Shaping a nanobody against a Colwellia integrase

The starting design is a 125-residue nanobody that sits against a mostly helical surface of a site-specific integrase from an unclassified Colwellia.

The target, possibly a single domain of that protein: MNISTHFDPALRQRINEDMSLRKLATKTQISYIRAINRLCEYLQHSPENITHEELREFQLFLVNDGSSGTTINSMISGLKFLYQTTLDKPQTVSKLSYIPVARNLPIVLA

The starting binder: QVQLVESGGGVVQPGRSLRLSCAASGSISGLKSEGWYRQAPGKQRELVASILVLTGRTNYADSVKGRFTISRDNSKNTMYLQMNSLKPEDTAVYYCYAKVPTLGPGGDISNYDYWGQGTQVTVSS

Structure prediction before any mutation:
Amino acid sequence: MNISTHFDPALRQRINEDMSLRKLATKTQISYIRAINRLCEYLQHSPENITHEELREFQLFLVNDGSSGTTINSMISGLKFLYQTTLDKPQTVSKLSYIPVARNLPIVLA
Amino acid sequence: QVQLVESGGGVVQPGRSLRLSCAASGSISGLKSEGWYRQAPGKQRELVASILVLTGRTNYADSVKGRFTISRDNSKNTMYLQMNSLKPEDTAVYYCYAKVPTLGPGGDISNYDYWGQGTQVTVSS
């Protein structure tokens, strides 16, 4: 994963510290950093300066790209962590909703 | 891979109107935004107007607010700039512009910027 030039190293360190303080699983930490990095590259500016419309457009971009609902919701979780926890801007993501994911019951044989 | 073709430029008197068109073709999947930039002689290229393809949200430079209107016909993949009440300071080459972010195989995002060839707009008495 190439780190976006718009993902400030100081911000990345703060996010890592916040995740460590909450003992998030290693896979979760990787997923959150990946989500935030993708947002930074999409925006072409610091995520600290995001607008509500830009965030809405990013979510639509992910949906229209054909990414799975599970993948998109994992990225949404990372974005919620960034704004709610590290940046203390919960209103930025107050309308960022998870998308529906179909769940198929496993086929049980005998 | 996106091709942009402008039309509609010309020479007009102050106070008159022009309508620019930009037709997009090629690999237009994932088109994030389109817009118009302009460059007057001796000046840097500046944003005039932009439109977000998925939501229709628009943005305008202060110098053109209330006079210019950007719109898009998604069925024709064509963008328009209606320029009313033209002033001599609007004289410039106008460039159609598109931004296409893509997800690569590793999930990395790449941004591609596409430009038209430009169309001259001259406003003089």

Numbering runs sequentially along each chain, without an antibody scheme. Structures and outcomes alike are computed, so every statement about binding is a prediction from a modeled interface.

CDR3 makes most of the contact. The binder's Pro101, Leu103 and Ile109 gather around target Phe61, while the backbone of its Gly107 hydrogen-bonds to target Arg38. From CDR1, Lys32 bonds to the backbone of target Tyr42, and from CDR2, Leu54 rests against target Glu57. Each variant is built on, and compared with, the best design so far, called the incumbent.

We begin with P101V, at a CDR3 proline that lies against target Tyr42 and Phe61. The modeled complex suggests that the substitution tightens binding, and it is carried forward. Valine touches the same aromatic rings. Its branched side chain may fit them better, or the loop may benefit from losing proline's constraint.

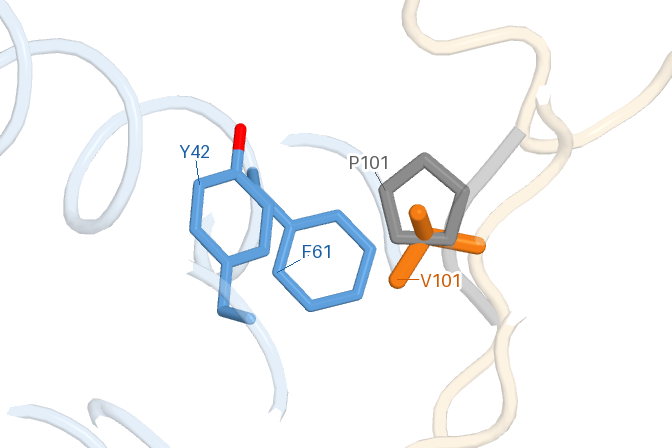
P101V beside target Tyr42 and Phe61, with the old side chain in gray, the new one in orange and target residues in blue. Dashes in these pictures mark polar contacts in a single prediction; the text follows the consensus of the predictions, so the two can differ.

Next come R57V and I109M. The binder's Arg57, in CDR2, forms a salt bridge with target Glu53, and its Ile109 touches target Arg38, Glu41, Tyr42 and Phe61. Predicted association is on par with the incumbent, which stays. Valine still reaches Glu53 without the charge pairing, and methionine keeps isoleucine's partners. Either both changes are tolerated or they offset each other.

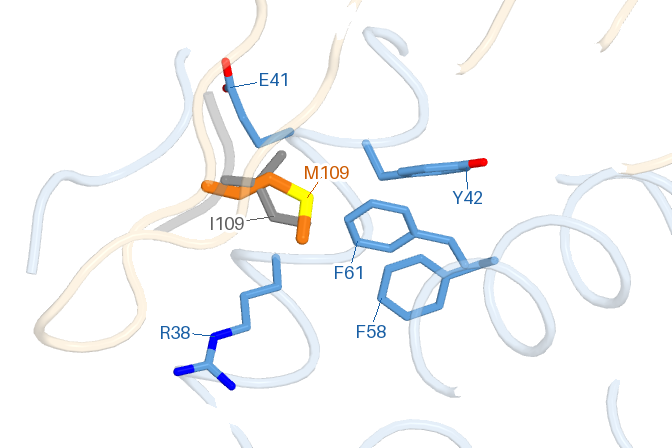
I109M among target Arg38, Glu41, Tyr42 and Phe61.

L52R replaces a CDR2 leucine lying against target Glu57, and K99R replaces a CDR3 lysine with no lasting contact. Together they raise predicted affinity, and both join the incumbent. Arg52 forms a salt bridge with Glu57, while Arg99 only grazes target Gln44. Pairing a positive charge with the exposed acid is the likelier explanation, though the substitutions arrive together.

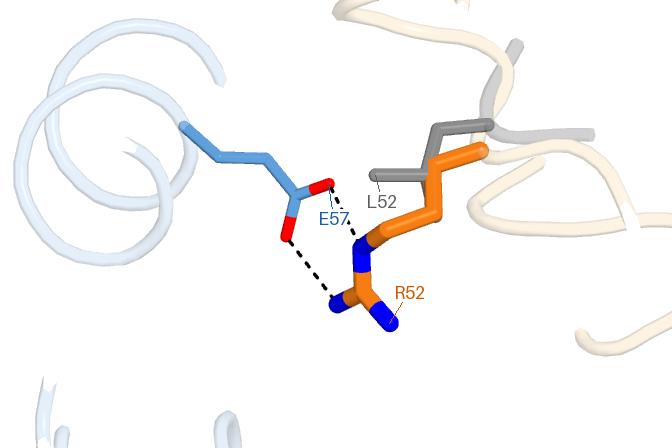
L52R next to target Glu57.

R99S then shortens the binder arginine that grazes target Gln44. The modeled grip stays about as it was, so Arg99 remains. Serine makes no persistent contact. That this costs so little suggests Arg52 supplied most of the previous gain.

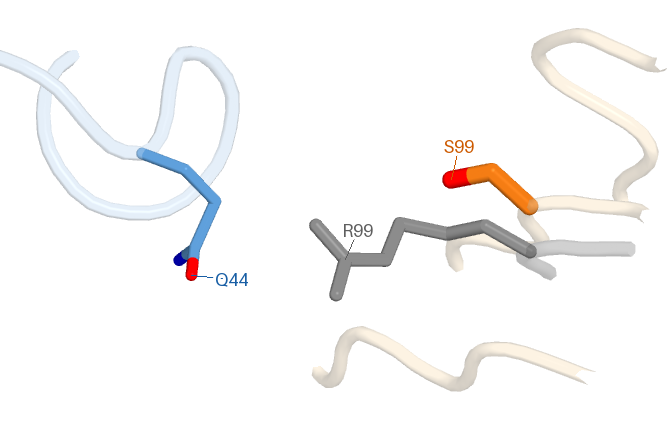
R99S near target Gln44.

D108I and I109K alter neighbors in CDR3. Asp108 brushes target Asn2, and Ile109 now leans on target Arg38, Glu41 and Phe61. What the pair does is sharply reduce predicted binding, and it is dropped. Neither new side chain holds on to the target. Lysine probably suits a partly greasy site beside an arginine poorly, but losing the aspartate may hurt too.

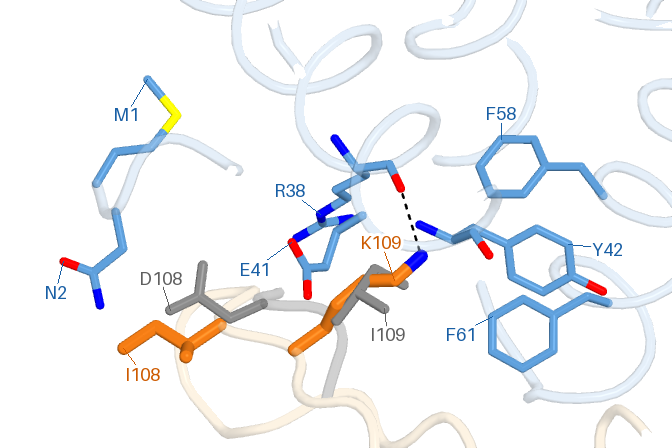
D108I and I109K with target Asn2, Arg38, Glu41 and Phe61.

The next variant combines T55L, at a CDR2 threonine touching target Glu57, with G104D, at a CDR3 glycine that makes no regular contact. Affinity is gained in the model, and both are kept. Leu55 spreads across target Glu53, Arg56 and Glu57, plausibly covering the nonpolar stems of those charged side chains. Asp104 finds no partner, so any contribution from it is likely indirect. Elsewhere, the binder's Asp108 now hydrogen-bonds to target Asn2, and its Leu103 meets target Arg38.

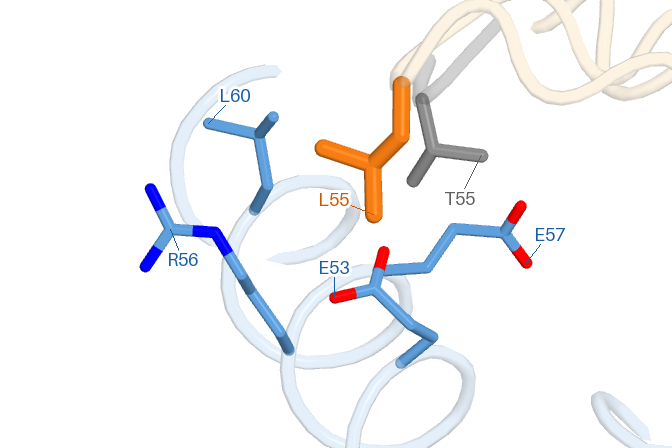
T55L alongside target Glu53, Arg56, Glu57 and Leu60.

N111S changes a CDR3 asparagine that hydrogen-bonds to the backbone of target Glu41 and rests on target Gln44. The modeled complex points to looser binding, so the asparagine stays. Serine loses the bond and only skims Gln44. It is probably too short to reach the backbone as the amide does.

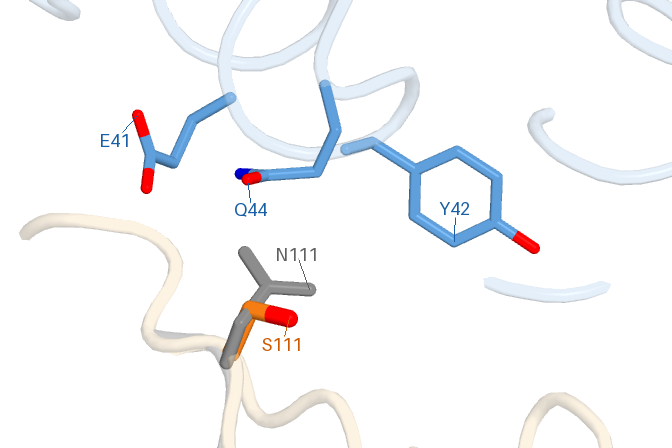
N111S near target Glu41, Tyr42 and Gln44.

In CDR2, R52L undoes the arginine paired with target Glu57, while L54I swaps a leucine touching target Glu57 and Phe61. Predicted association is disfavored relative to the incumbent, and neither is kept. Leu52 hardly reaches Glu57, whereas Ile54 retains leucine's partners and adds target Leu60. The missing salt bridge is the natural suspect, although isoleucine's different branching could contribute.

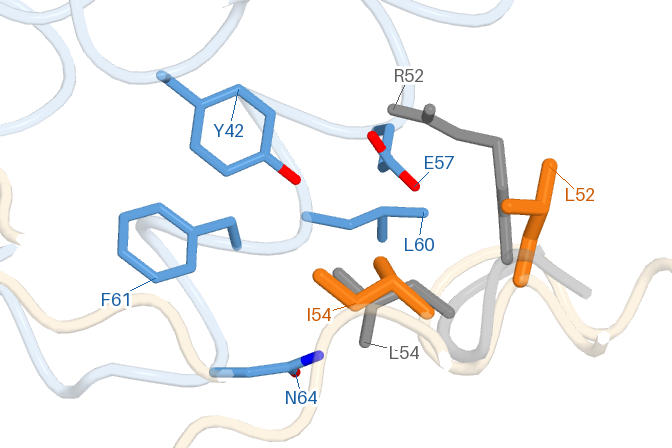
R52L and L54I facing target Glu57, Leu60 and Phe61.

R99Y and L103V act on CDR3, where Arg99 grazes target Gln44 and Leu103 lies against target Arg38 and Phe61. With the incumbent as baseline, they lower predicted affinity and are set aside. Tyr99 is as marginal as the arginine. Val103 keeps Phe61 but trades Arg38 for target Asp65, and the binder's Asn111 slips off Gln44. Leucine's extra reach may matter, or tyrosine may disturb its surroundings.

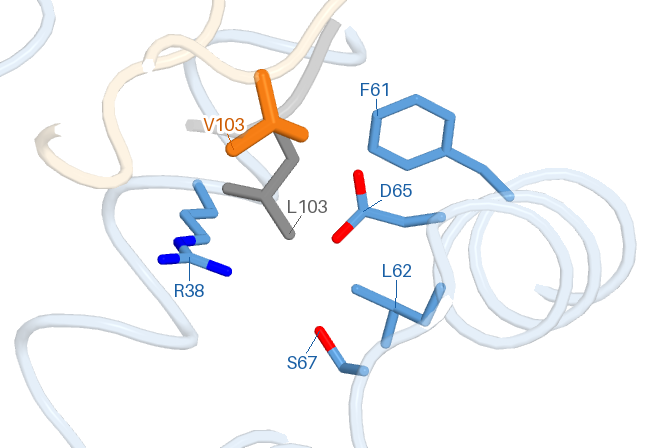
L103V with target Arg38, Phe61 and Asp65.

The binder is next altered by L55V and V101Y. Its Leu55 covers target Glu53, Arg56 and Glu57, and its Val101 sits on target Tyr42 and Phe61. The computed grip is greatly loosened, and the incumbent holds. Val55 loses Arg56. Tyr101 keeps both aromatic partners and adds a hydrogen bond to the Tyr42 backbone, but the binder's Asn111 loses its hold on target Glu41 and Gln44. The large ring may displace the loop, compounding the lost coverage in CDR2.

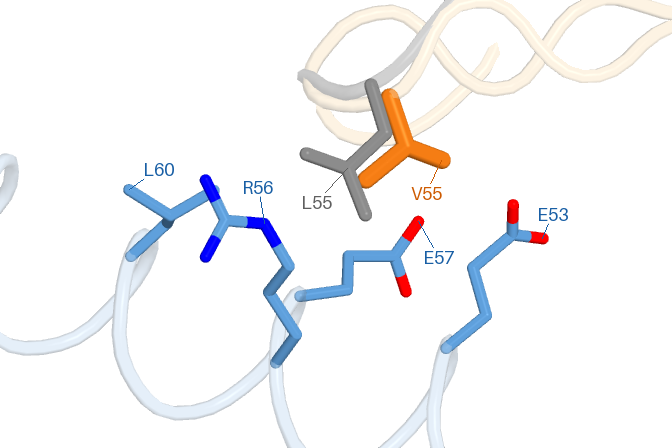
L55V alongside target Glu53, Arg56 and Glu57.

L54V shortens the CDR2 leucine on target Glu57 and Phe61, and G107H adds a side chain to the CDR3 glycine whose backbone bonds to target Arg38. The effect is a steep fall in predicted binding, and both are discarded. Val54 gives up its old partners for target Leu60. His107 preserves the backbone bond and leans on Arg38, but the binder's Asp108 lets go of target Asn2. Either loop could be responsible.

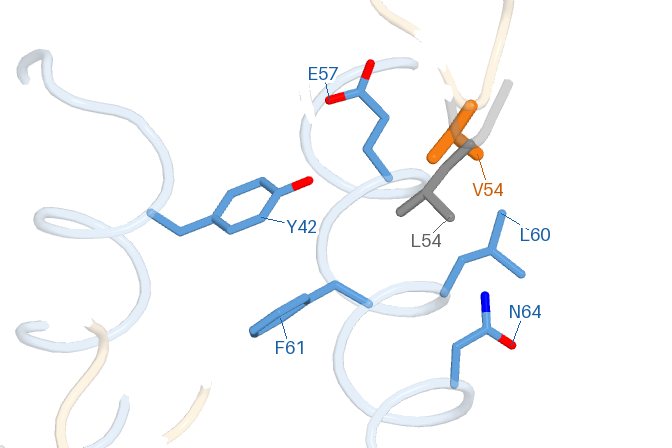
L54V near target Glu57, Leu60 and Phe61.

I109V trims the binder isoleucine that touches target Arg38, Glu41 and Phe61. Predicted affinity is neither gained nor lost to any clear degree, and Ile109 stays. Valine keeps Arg38 and Glu41 and meets target Tyr42 in place of Phe61. As the methionine variant also hinted, this site seems to accept nonpolar side chains of several shapes.

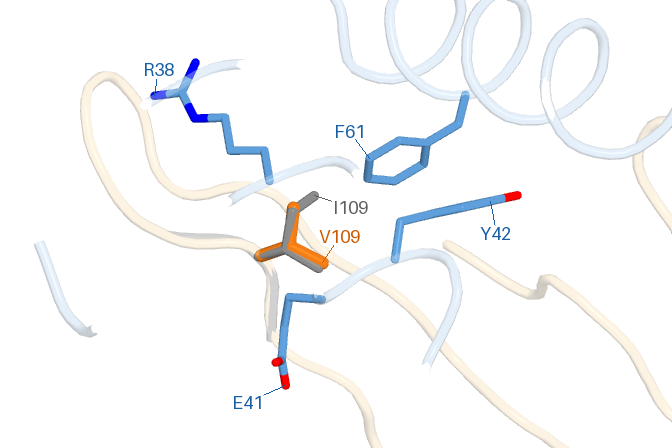
I109V among target Arg38, Glu41, Tyr42 and Phe61.

R99L and D108H replace the binder arginine near target Gln44 and the aspartate bonded to both the side chain and backbone of target Asn2. The model suggests that the pair loosens binding, and it is not adopted. Neither newcomer keeps a contact, and the binder's Leu103 parts from target Arg38. Since serine was tolerated at position 99, the lost aspartate bonds are the more plausible cause.

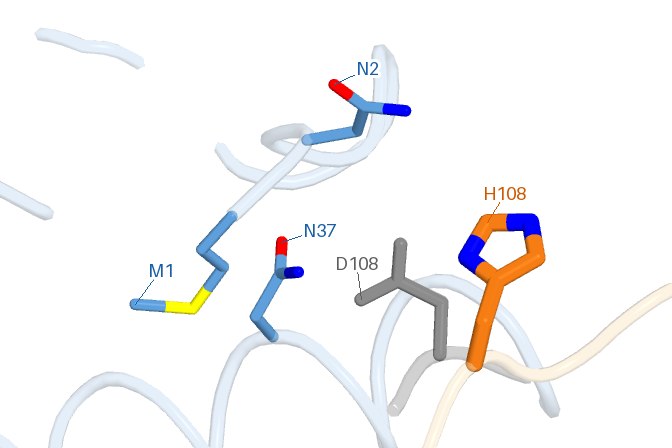
D108H near target Met1, Asn2 and Asn37.

L54V returns with G107S, again replacing the binder leucine on target Glu57 and Phe61 and the glycine bonded to target Arg38. Predicted association is strongly disfavored, leaving the incumbent in place. Val54 again touches only target Leu60. Ser107 keeps the backbone bond, yet the binder's Asp108 again loses target Asn2. The repetition casts suspicion on valine, but both variants also remove the glycine, so the causes remain entangled.

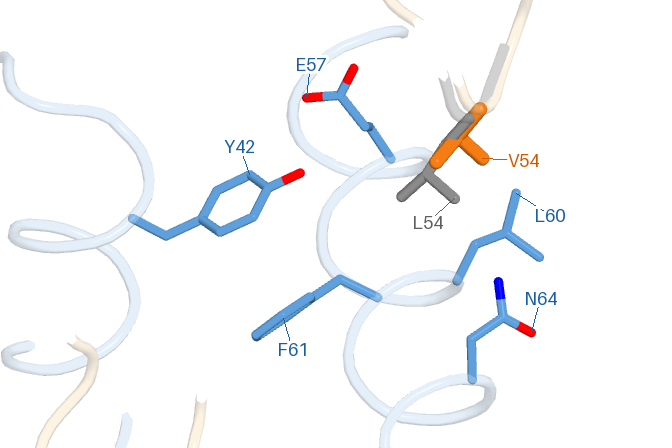
L54V with target Tyr42, Glu57, Leu60 and Phe61.

G106L and G107N replace adjacent CDR3 glycines, the first brushing target Arg38 and the second hydrogen-bonded to it. Against the incumbent they lower expected affinity, so the glycines stay. Neither new residue engages the target, and the binder's Asp108 comes away from target Asn2. Glycine permits backbone angles that other residues resist, and this stretch may need that freedom.

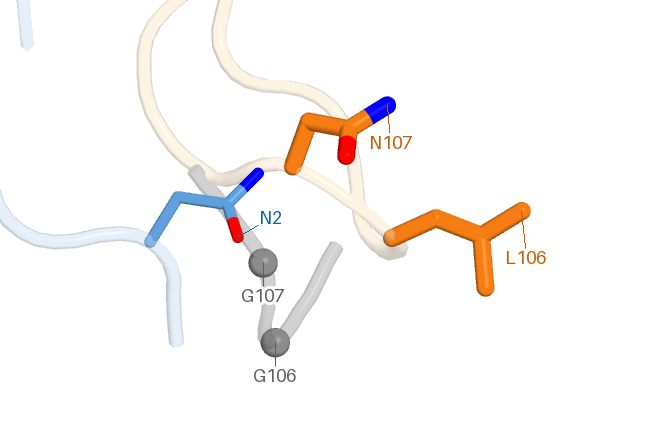
G106L and G107N near target Asn2, with the old binder laid onto the new pose.

V101I enlarges the binder valine on target Tyr42 and Phe61, while G106Q replaces the glycine brushing target Arg38. The predicted grip is much weakened, and the variant is dropped. Ile101 keeps both rings, and the Gln106 backbone gains a hydrogen bond to Arg38. However, the binder's Leu103 loses Arg38 and its Asp108 loses target Asn2. Extra bulk at either position may reshape the loop at a cost the new bond cannot repay.

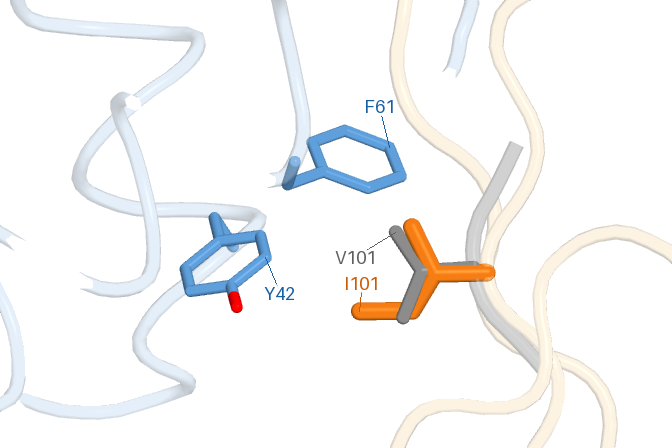
V101I beside target Tyr42 and Phe61.

L54M and I109T change the binder leucine on target Glu57 and Phe61 and the isoleucine on target Arg38, Glu41 and Phe61. They greatly reduce modeled binding, and neither is kept. Met54 holds Phe61 but exchanges Glu57 for target Leu60. Thr109 hydrogen-bonds to the Arg38 backbone and touches Glu41 and target Tyr42, leaving Phe61. Similarly sized valine was tolerated there, so threonine's polarity may be costly, though methionine could share the blame.

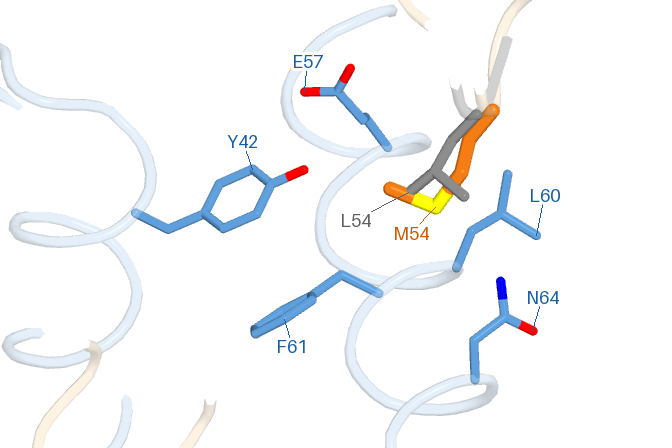
L54M near target Glu57, Leu60 and Phe61.

The best design overall carries L52R, T55L, K99R, P101V and G104D. It is predicted to bind far better than the starting nanobody, with a confidently modeled interface.

Its sequence: QVQLVESGGGVVQPGRSLRLSCAASGSISGLKSEGWYRQAPGKQRELVASIRVLLGRTNYADSVKGRFTISRDNSKNTMYLQMNSLKPEDTAVYYCYARVVTLDPGGDISNYDYWGQGTQVTVSS

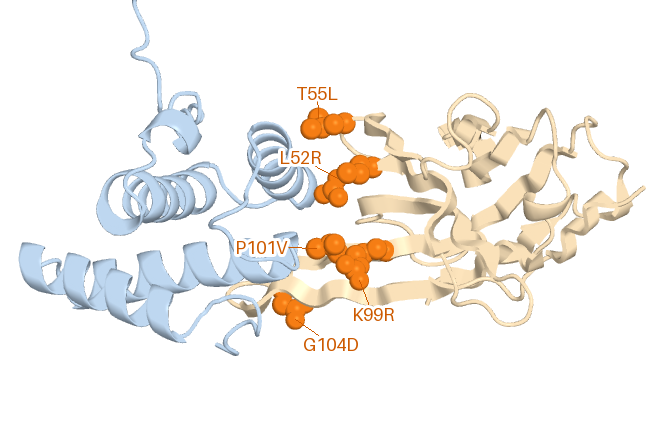
The whole final complex, with the target in pale blue, the binder in pale orange and side chains that differ from the start as orange spheres.

The predictions favor a binder that surrounds target Phe61 and neighboring Tyr42 with moderately sized nonpolar side chains: leucine at binder positions 54 and 103, valine at 101, and isoleucine, valine or possibly methionine at 109. Along the target's charged helix, they favor Arg52 paired with Glu57 and Leu55 lying across Glu53, Arg56 and Glu57.

Hydrogen bonds complete the modeled interface, running from binder Lys32 to target Tyr42, Gly107 to target Arg38, Asp108 to target Asn2, and Asn111 to target Glu41. Position 99 appears to contribute little directly.

The predictions disfavor shortening Asn111. With less certainty, because these substitutions came in pairs, they also argue against replacing Leu54 or Asp108, shortening Leu55 or Leu103, enlarging Val101, putting a polar or charged residue at 109, and adding side chains to Gly106 or Gly107. Several such variants gain a hydrogen bond and still fare worse in the model, so a new contact is best judged alongside the ones it displaces.